# Antibody Fv mutations against a Flavobacteriia acyl-ACP thioesterase hotdog domain-containing protein

The target is an acyl-ACP thioesterase N-terminal hotdog domain-containing protein from Flavobacteriia.

Target sequence: MFEKKIRVQQSDLDQLEHVNNVKYVDWVQDIALEHWNKKAPLEMQEKWVWVMTKHCIEYRKASFLGNTISVKTYLESSNGAMATRIVEFYNESDNKASVTSTTSWCLLDASTFKPKRIPEDVSAVFIE

Starting Fv: VH: EVQLQQSGAELVKAGASVKLSCPASGLDLTNYSVHWVKQRPEQGLEWIGRIFFDEGKTKFDPKFQGKATITADTSSNTAYLQLSSLTSEDTAVYYCARTYAGAFAYWGQGTTLTVSS VL: DIQMTQSSSSFSVSLGDRVTITCKATEDISDHLAWYQQKPGSAPRLLISGASKLQTGVPSRFSGSGSGKDYTLSITSLQTEDVATYYCQQVLGLSSTFGGGTKLEIK

Folding the sequences together gives this model.
Amino acid sequence: MFEKKIRVQQSDLDQLEHVNNVKYVDWVQDIALEHWNKKAPLEMQEKWVWVMTKHCIEYRKASFLGNTISVKTYLESSNGAMATRIVEFYNESDNKASVTSTTSWCLLDASTFKPKRIPEDVSAVFIE
Amino acid sequence: EVQLQQSGAELVKAGASVKLSCPASGLDLTNYSVHWVKQRPEQGLEWIGRIFFDEGKTKFDPKFQGKATITADTSSNTAYLQLSSLTSEDTAVYYCARTYAGAFAYWGQGTTLTVSS
Amino acid sequence: DIQMTQSSSSFSVSLGDRVTITCKATEDISDHLAWYQQKPGSAPRLLISGASKLQTGVPSRFSGSGSGKDYTLSITSLQTEDVATYYCQQVLGLSSTFGGGTKLEIK
């Protein structure tokens, strides 16, 4: 489990003055990259790159200016070269996610850009 | 049981070169890095460098740039360390290691190199 | 380049003592720290990865802690077989670097 908090800024809002749905897409990519960059040694980051192949996102409840959003993410599963990531957005102290994301990621060799079976130590960096 | 069975001790004259081997048995190297570590008598551990085993890309500590060369032979599942222009300062035990999530989880038994004048 | 410092090069200790070995990095290494035990004539042995994750087969009297730049290896109820040199290592950067080592000697 990897987490961070985001304070909603004016620039995050749409014309209806709630968090823009597109902004959540940015935040999903940001926390996925942060999780990898924080947990993987730089040598591993040099060897491997992740490419997103699918993104499903559900918007259940709006969030507003000044709200603090807790973002939680983890790998749900992996098979071959593919991994599935969950990202959950919790507004303030709510116990149900306002927005949930499921993303599919393919591991590529950074030098050839060819898919590679996820090595055990690569998947291990996402598991405590 | 040693999954990285390093080559035997070497006695080599100053000014020569030597190539040390690190064959793996029962241990996959393909998608991992292999590292080399130097330890002079009664001294600490010094990182020399590493290789991405499958693609051959290397990185070295600046102190070993120009001194050390690291190669891999995927067909024999073996990594190599070559040291050039040997001096008495190169007399040491040399270890190879394979990582697991960055930590050196698998170590060879070490190869003792003695450089004679 | 991330440098690792172990402040004590040696400790004289008694059997049964709690021993704490410290290691400091020049930068935040985000728990990318390993601890090794080395006995004379042998290769190093990985004890702890990820700052606190005890490796299989390592006695439970060993533990690791710390965060950021400051890390510790603790040994409770020291045994005679724990006479060794202990090294920390950062495994975050492109160049892996070791601390200078801390030798334990039983008095």

All structures and binding outcomes described here are computational predictions, not experimental measurements.

## Heavy-chain loops

The first mutant carries heavy-chain G102V (numbering is sequential along each chain), at a CDR-H3 glycine that only grazes target P41. The calculation strongly disfavors it, and the starting design remains the current lead. No reliable binding mode emerges, perhaps because a branched side chain lacks room or the loop needs glycine's flexibility.

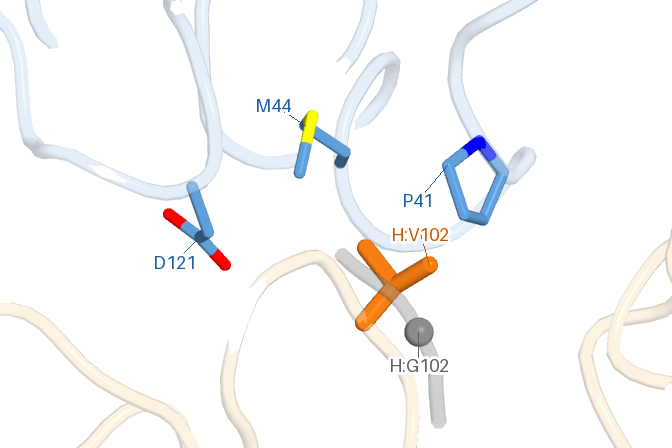
Heavy-chain G102V, overlaid on the earlier pose near target P41, M44 and D121, with the old side chain gray, the new one orange and target residues blue. Only one of the repeated predictions is pictured each time, with dashes for its possible hydrogen bonds; the text follows the consensus of the predictions, so the two can differ.

Heavy-chain D54H replaces a CDR-H2 aspartate that forms salt bridges with target K47 and K116 while lying near the like-charged D109. The modelled interface deteriorates sharply, and the complex cannot be placed with confidence. Histidine is bulkier and mostly neutral, so it probably suits these lysines poorly.

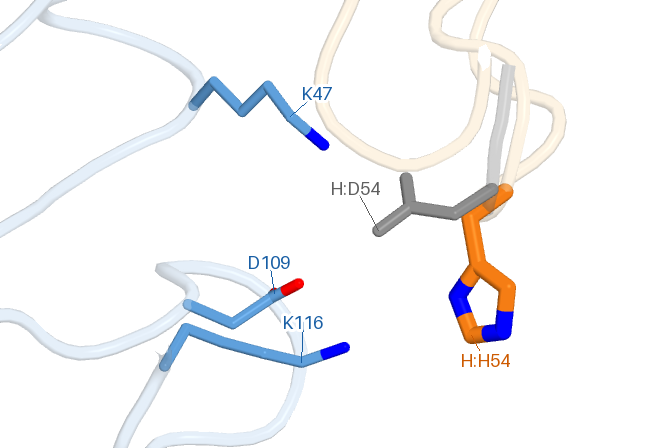
Heavy-chain D54H with target K47, D109 and K116.

Heavy-chain D54Q exchanges the same lysine-paired aspartate for an amide. This mutant ranks far lower, again without a dependable pose. Both replacements remove the charge and enlarge the side chain, suggesting that a short acid fits here despite the nearby target D109.

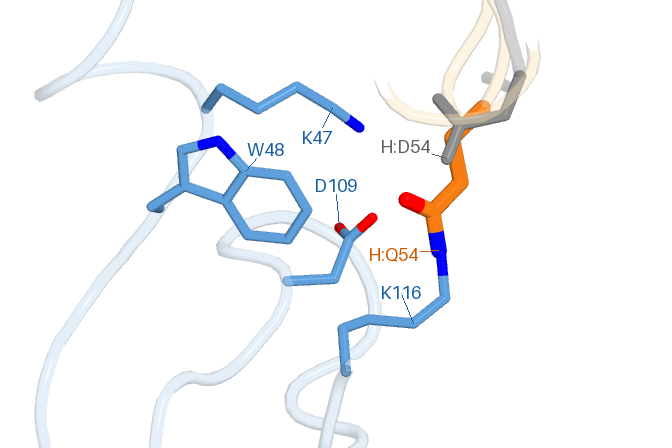
Heavy-chain D54Q, overlaid on the earlier pose, with target K47, W48, D109 and K116.

Heavy-chain H35T/G102L alters a CDR-H1 histidine that hydrogen-bonds to target E43, along with the glycine beside target P41. The pair is heavily disfavored and yields no trustworthy complex. The two effects cannot be separated, although the result is consistent with limited room at heavy-chain 102.

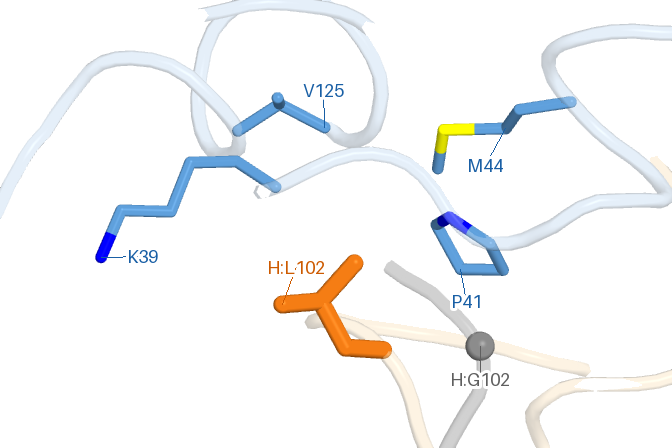
Heavy-chain G102L with target K39, P41, M44 and V125.

Heavy-chain Y32F removes the hydroxyl from a CDR-H1 ring resting against target D121. The ranking is essentially unchanged, and the current lead stays. Phenylalanine makes the same contact, so the hydroxyl appears dispensable.

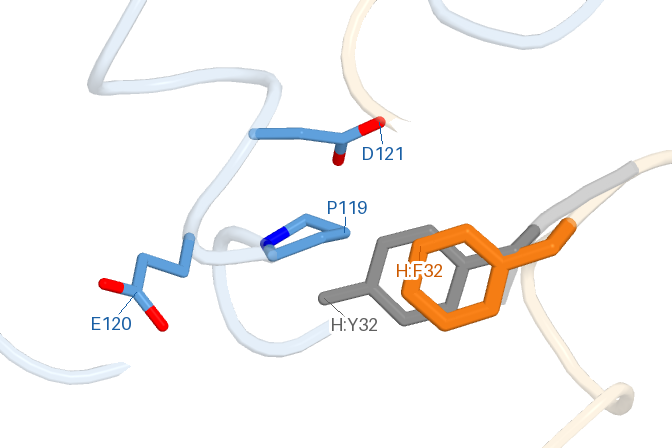
Heavy-chain Y32F with target P119, E120 and D121.

The next mutant combines heavy-chain F52I, at a CDR-H2 ring lying against target E43, E46 and K47, with light-chain K53R, at a residue without stable target contact. It ranks much lower, and its placement is uncertain. Losing the flat ring against this target helix is the likelier cause, but neither mutation is tested alone.

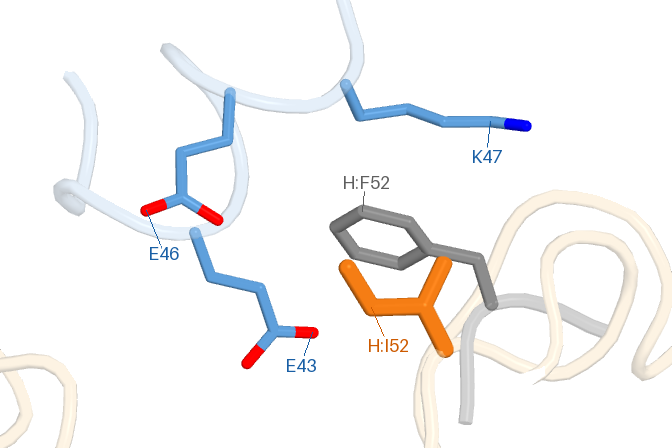
Heavy-chain F52I with target E43, E46 and K47.

Heavy-chain N31M/F52W changes that ring and a CDR-H1 asparagine that contacts target W48 and P119 and hydrogen-bonds to K116. The modelled interface improves, and this mutant becomes the current lead. Heavy-chain M31 lies against all three target residues, heavy-chain W52 covers target E43 and K47, and light-chain L94 now reaches target E43.

Better packing may outweigh the accompanying polar losses: heavy-chain H35, D54 and K57 give up their links to target E43, K116 and E46, respectively. Neither mutation can be credited individually.

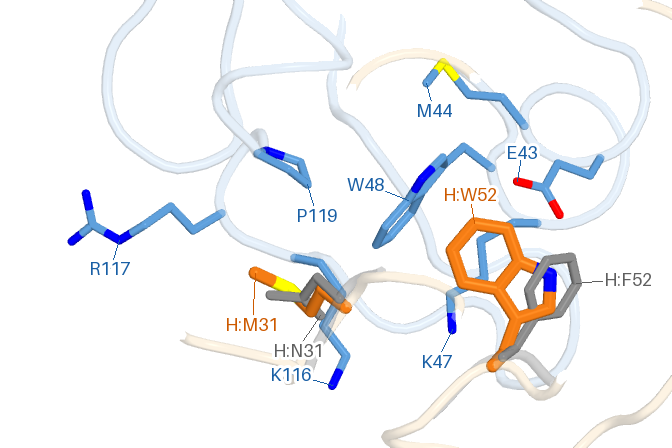
Heavy-chain N31M/F52W with target E43, M44, K47, W48, K116, R117 and P119.

Heavy-chain Y100F trims the hydroxyl from a CDR-H3 ring set against target E120, D121 and A124. The calculation favors the mutation, which joins the current lead. The ring keeps the same neighbors, so the contacts do not explain the gain. One possibility is that the hydroxyl was partly buried without a good partner.

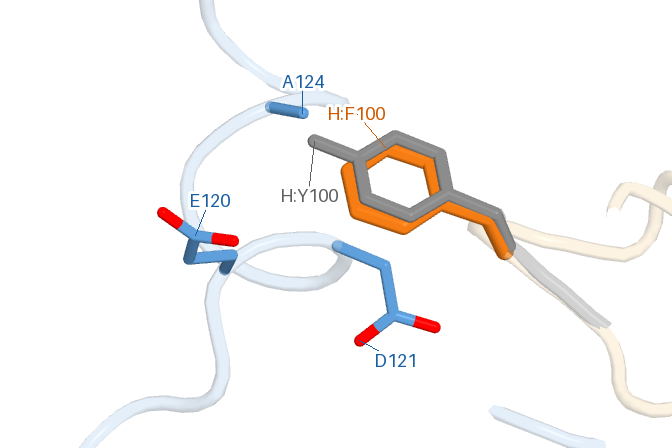
Heavy-chain Y100F with target E120, D121 and A124.

Heavy-chain M31D puts an acid where methionine meets target W48, K116 and P119. The mutant ranks about level with the current lead, which keeps M31. Aspartate retains target W48 and forms a salt bridge with K116, plausibly offsetting the lost packing. Heavy-chain D54 meanwhile loses its bridge to target K47, so that bridge alone may not explain the preference for aspartate at 54.

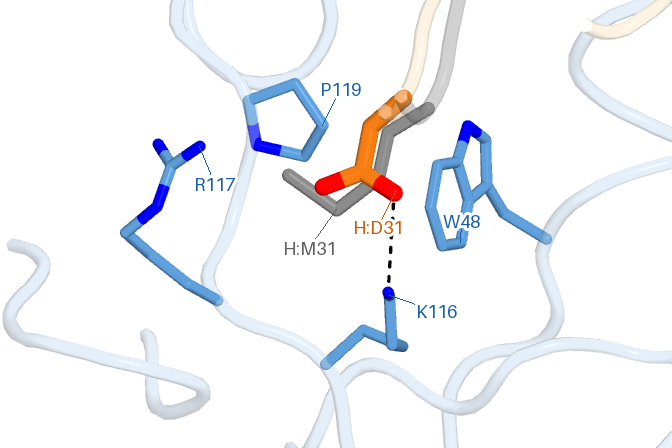
Heavy-chain M31D with target W48, K116, R117 and P119.

Heavy-chain F100S substitutes a small polar group for the ring against target E120, D121 and A124. The modelled interface deteriorates severely. Serine only brushes target D121, which suggests that this helix surface needs the broad cover of a ring.

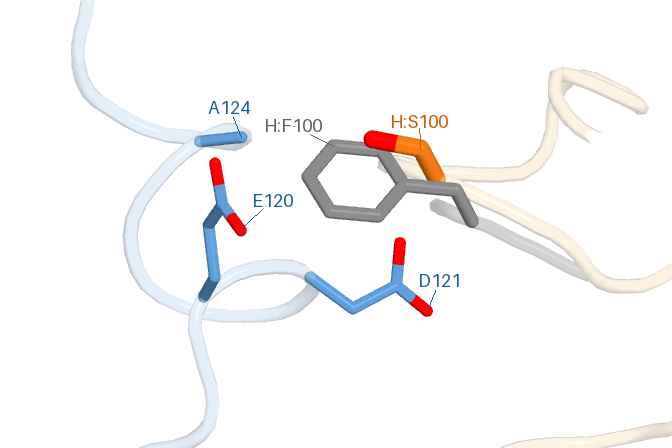
Heavy-chain F100S with target E120, D121 and A124.

## Light-chain loops and heavy-chain CDR-H2 and CDR-H3

Light-chain L92W enlarges a CDR-L3 leucine that touches target L42 and shares a backbone-to-backbone hydrogen bond with it. The calculation shows no clear preference, and the current lead is retained. Tryptophan keeps both interactions and adds target P41, while light-chain H32 shifts its hydrogen bond from the backbone of target K38 to that of K39 and loses A40. These changes may cancel.

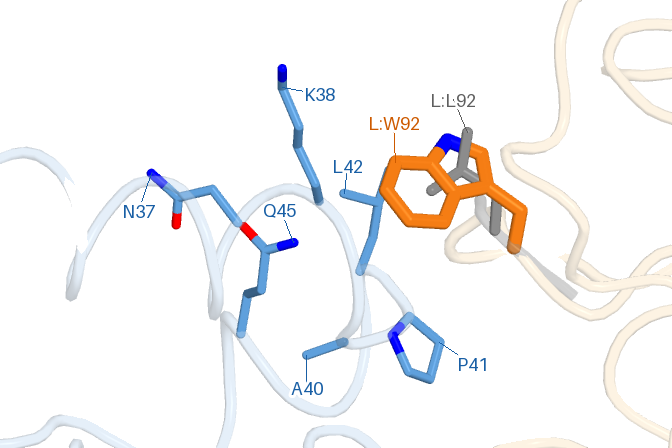
Light-chain L92W with target N37, K38, A40, P41, L42 and Q45.

Light-chain L92N places a polar side chain at the same contact with target L42. The ranking again hardly moves, so leucine stays. The packing against target L42 disappears, as does the bond from light-chain H32 to target K38, but the backbone bond to L42 persists. That bond needs no particular side chain, which may account for the tolerance here.

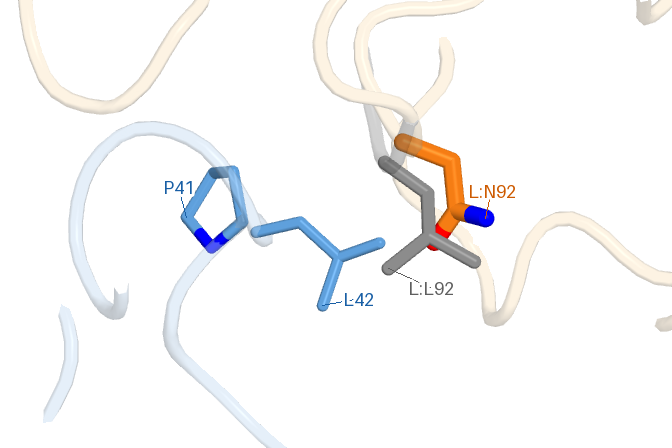
Light-chain L92N with target P41 and L42.

Heavy-chain E55T is next paired with light-chain L92W, at the target L42 contact. The CDR-H2 glutamate forms a salt bridge with target K47, hydrogen-bonds to S111 and sits near D109. The modelled interface is about as good as before, and neither mutation is adopted. Threonine makes only marginal contact, and tryptophan behaves as it does alone. Relief of repulsion from target D109 may compensate for the lost bonds.

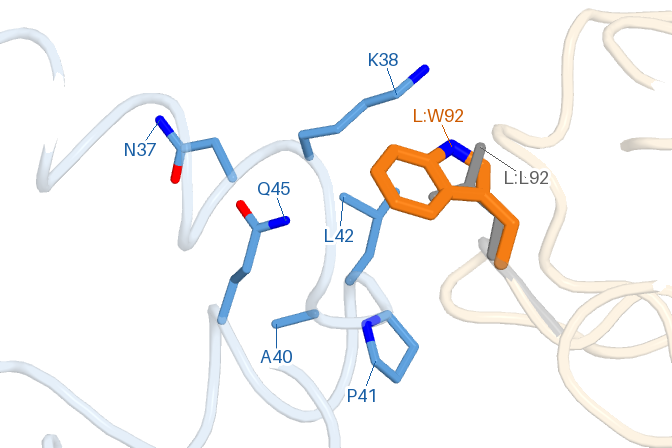
Light-chain L92W with target N37, K38, A40, P41, L42 and Q45.

Heavy-chain W52F/A101S restores the smaller ring against target E43 and K47 and alters a CDR-H3 alanine whose backbone hydrogen-bonds to target D121. This mutant ranks far below the current lead. Heavy-chain F52 regains target E46, heavy-chain H35 bonds to target E43 again, and serine adds a bond to the target D121 backbone. These gains do not explain the drop. The loss of tryptophan's larger surface, crowding by serine, or both could be responsible.

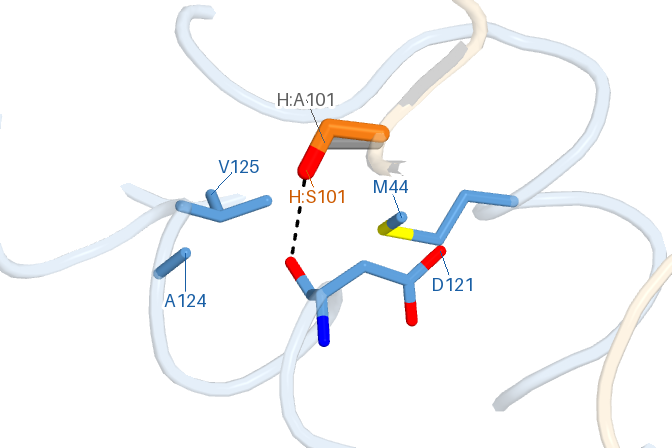
Heavy-chain A101S with target M44, D121, A124 and V125.

Light-chain H32L/L92W changes the leucine at target L42 and a CDR-L1 histidine that touches target K39, A40 and P41 and bonds to the K38 backbone. The calculation favors this mutant, making it the current lead. Light-chain L32 contacts only target P41, light-chain W92 keeps both interactions with target L42, and light-chain S30 takes over the bond to target K38.

Because L92W alone is neutral, the gain appears to require H32L, possibly in cooperation with the tryptophan. A nonpolar side chain may suit the proline ring better than histidine does.

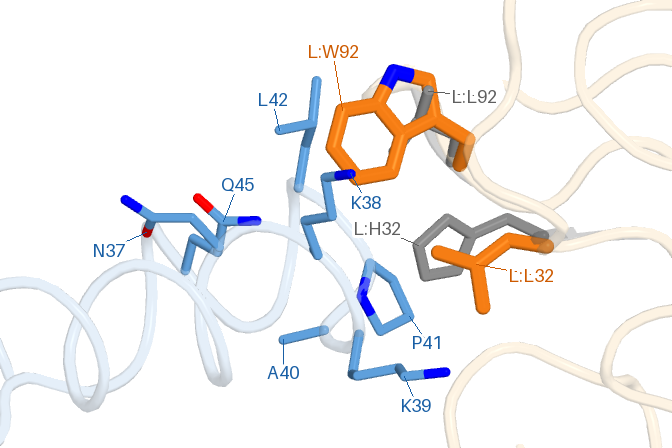
Light-chain H32L/L92W with target N37, K38, K39, A40, P41, L42 and Q45.

Heavy-chain E55T, at the glutamate bonded to target K47 and S111, is combined with light-chain S30K, at the serine bonded to the target K38 backbone. The ranking is little changed, and the current lead stands. Both new side chains barely reach the target, suggesting that these polar links add little net benefit.

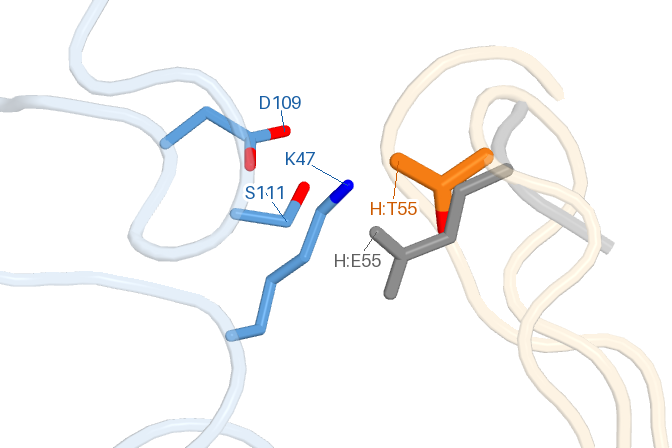
Heavy-chain E55T with target K47, D109 and S111.

## The whole interface

The best design carries heavy-chain N31M/F52W/Y100F and light-chain H32L/L92W. It ranks far higher than the starting Fv, and its interface is predicted with confidence.

Best design: VH: EVQLQQSGAELVKAGASVKLSCPASGLDLTMYSVHWVKQRPEQGLEWIGRIWFDEGKTKFDPKFQGKATITADTSSNTAYLQLSSLTSEDTAVYYCARTFAGAFAYWGQGTTLTVSS VL: DIQMTQSSSSFSVSLGDRVTITCKATEDISDLLAWYQQKPGSAPRLLISGASKLQTGVPSRFSGSGSGKDYTLSITSLQTEDVATYYCQQVWGLSSTFGGGTKLEIK

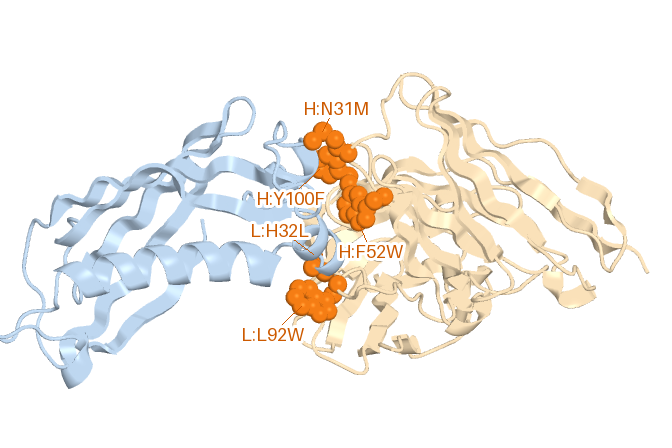
The final complex, with the target pale blue, the binder pale orange and side chains that differ from the start as orange spheres.

The predictions favor aromatic cover on two helical patches of the target: phenylalanine at heavy-chain 100 against E120, D121 and A124, and a ring at heavy-chain 52, tryptophan in the best design, against E43 and K47. They also favor aspartate at heavy-chain 54 near target K47, and leucine at light-chain 32 against target P41, tested only alongside light-chain W92. Heavy-chain S33 and R50 supply polar partners for target E43, while the backbones of heavy-chain A101 and light-chain 92 bond to target D121 and L42.

The calculation allows more freedom at heavy-chain 31, 32 and 55 and light-chain 30 and 92. It argues against enlarging heavy-chain G102, replacing heavy-chain D54 with a larger neutral residue, or shrinking heavy-chain F100 to serine. Heavy-chain H35T, F52I and A101S also warrant caution, although each is disfavored only in combination. Across these mutants, well-fitted nonpolar surface appears to matter more to predicted binding than additional hydrogen bonds.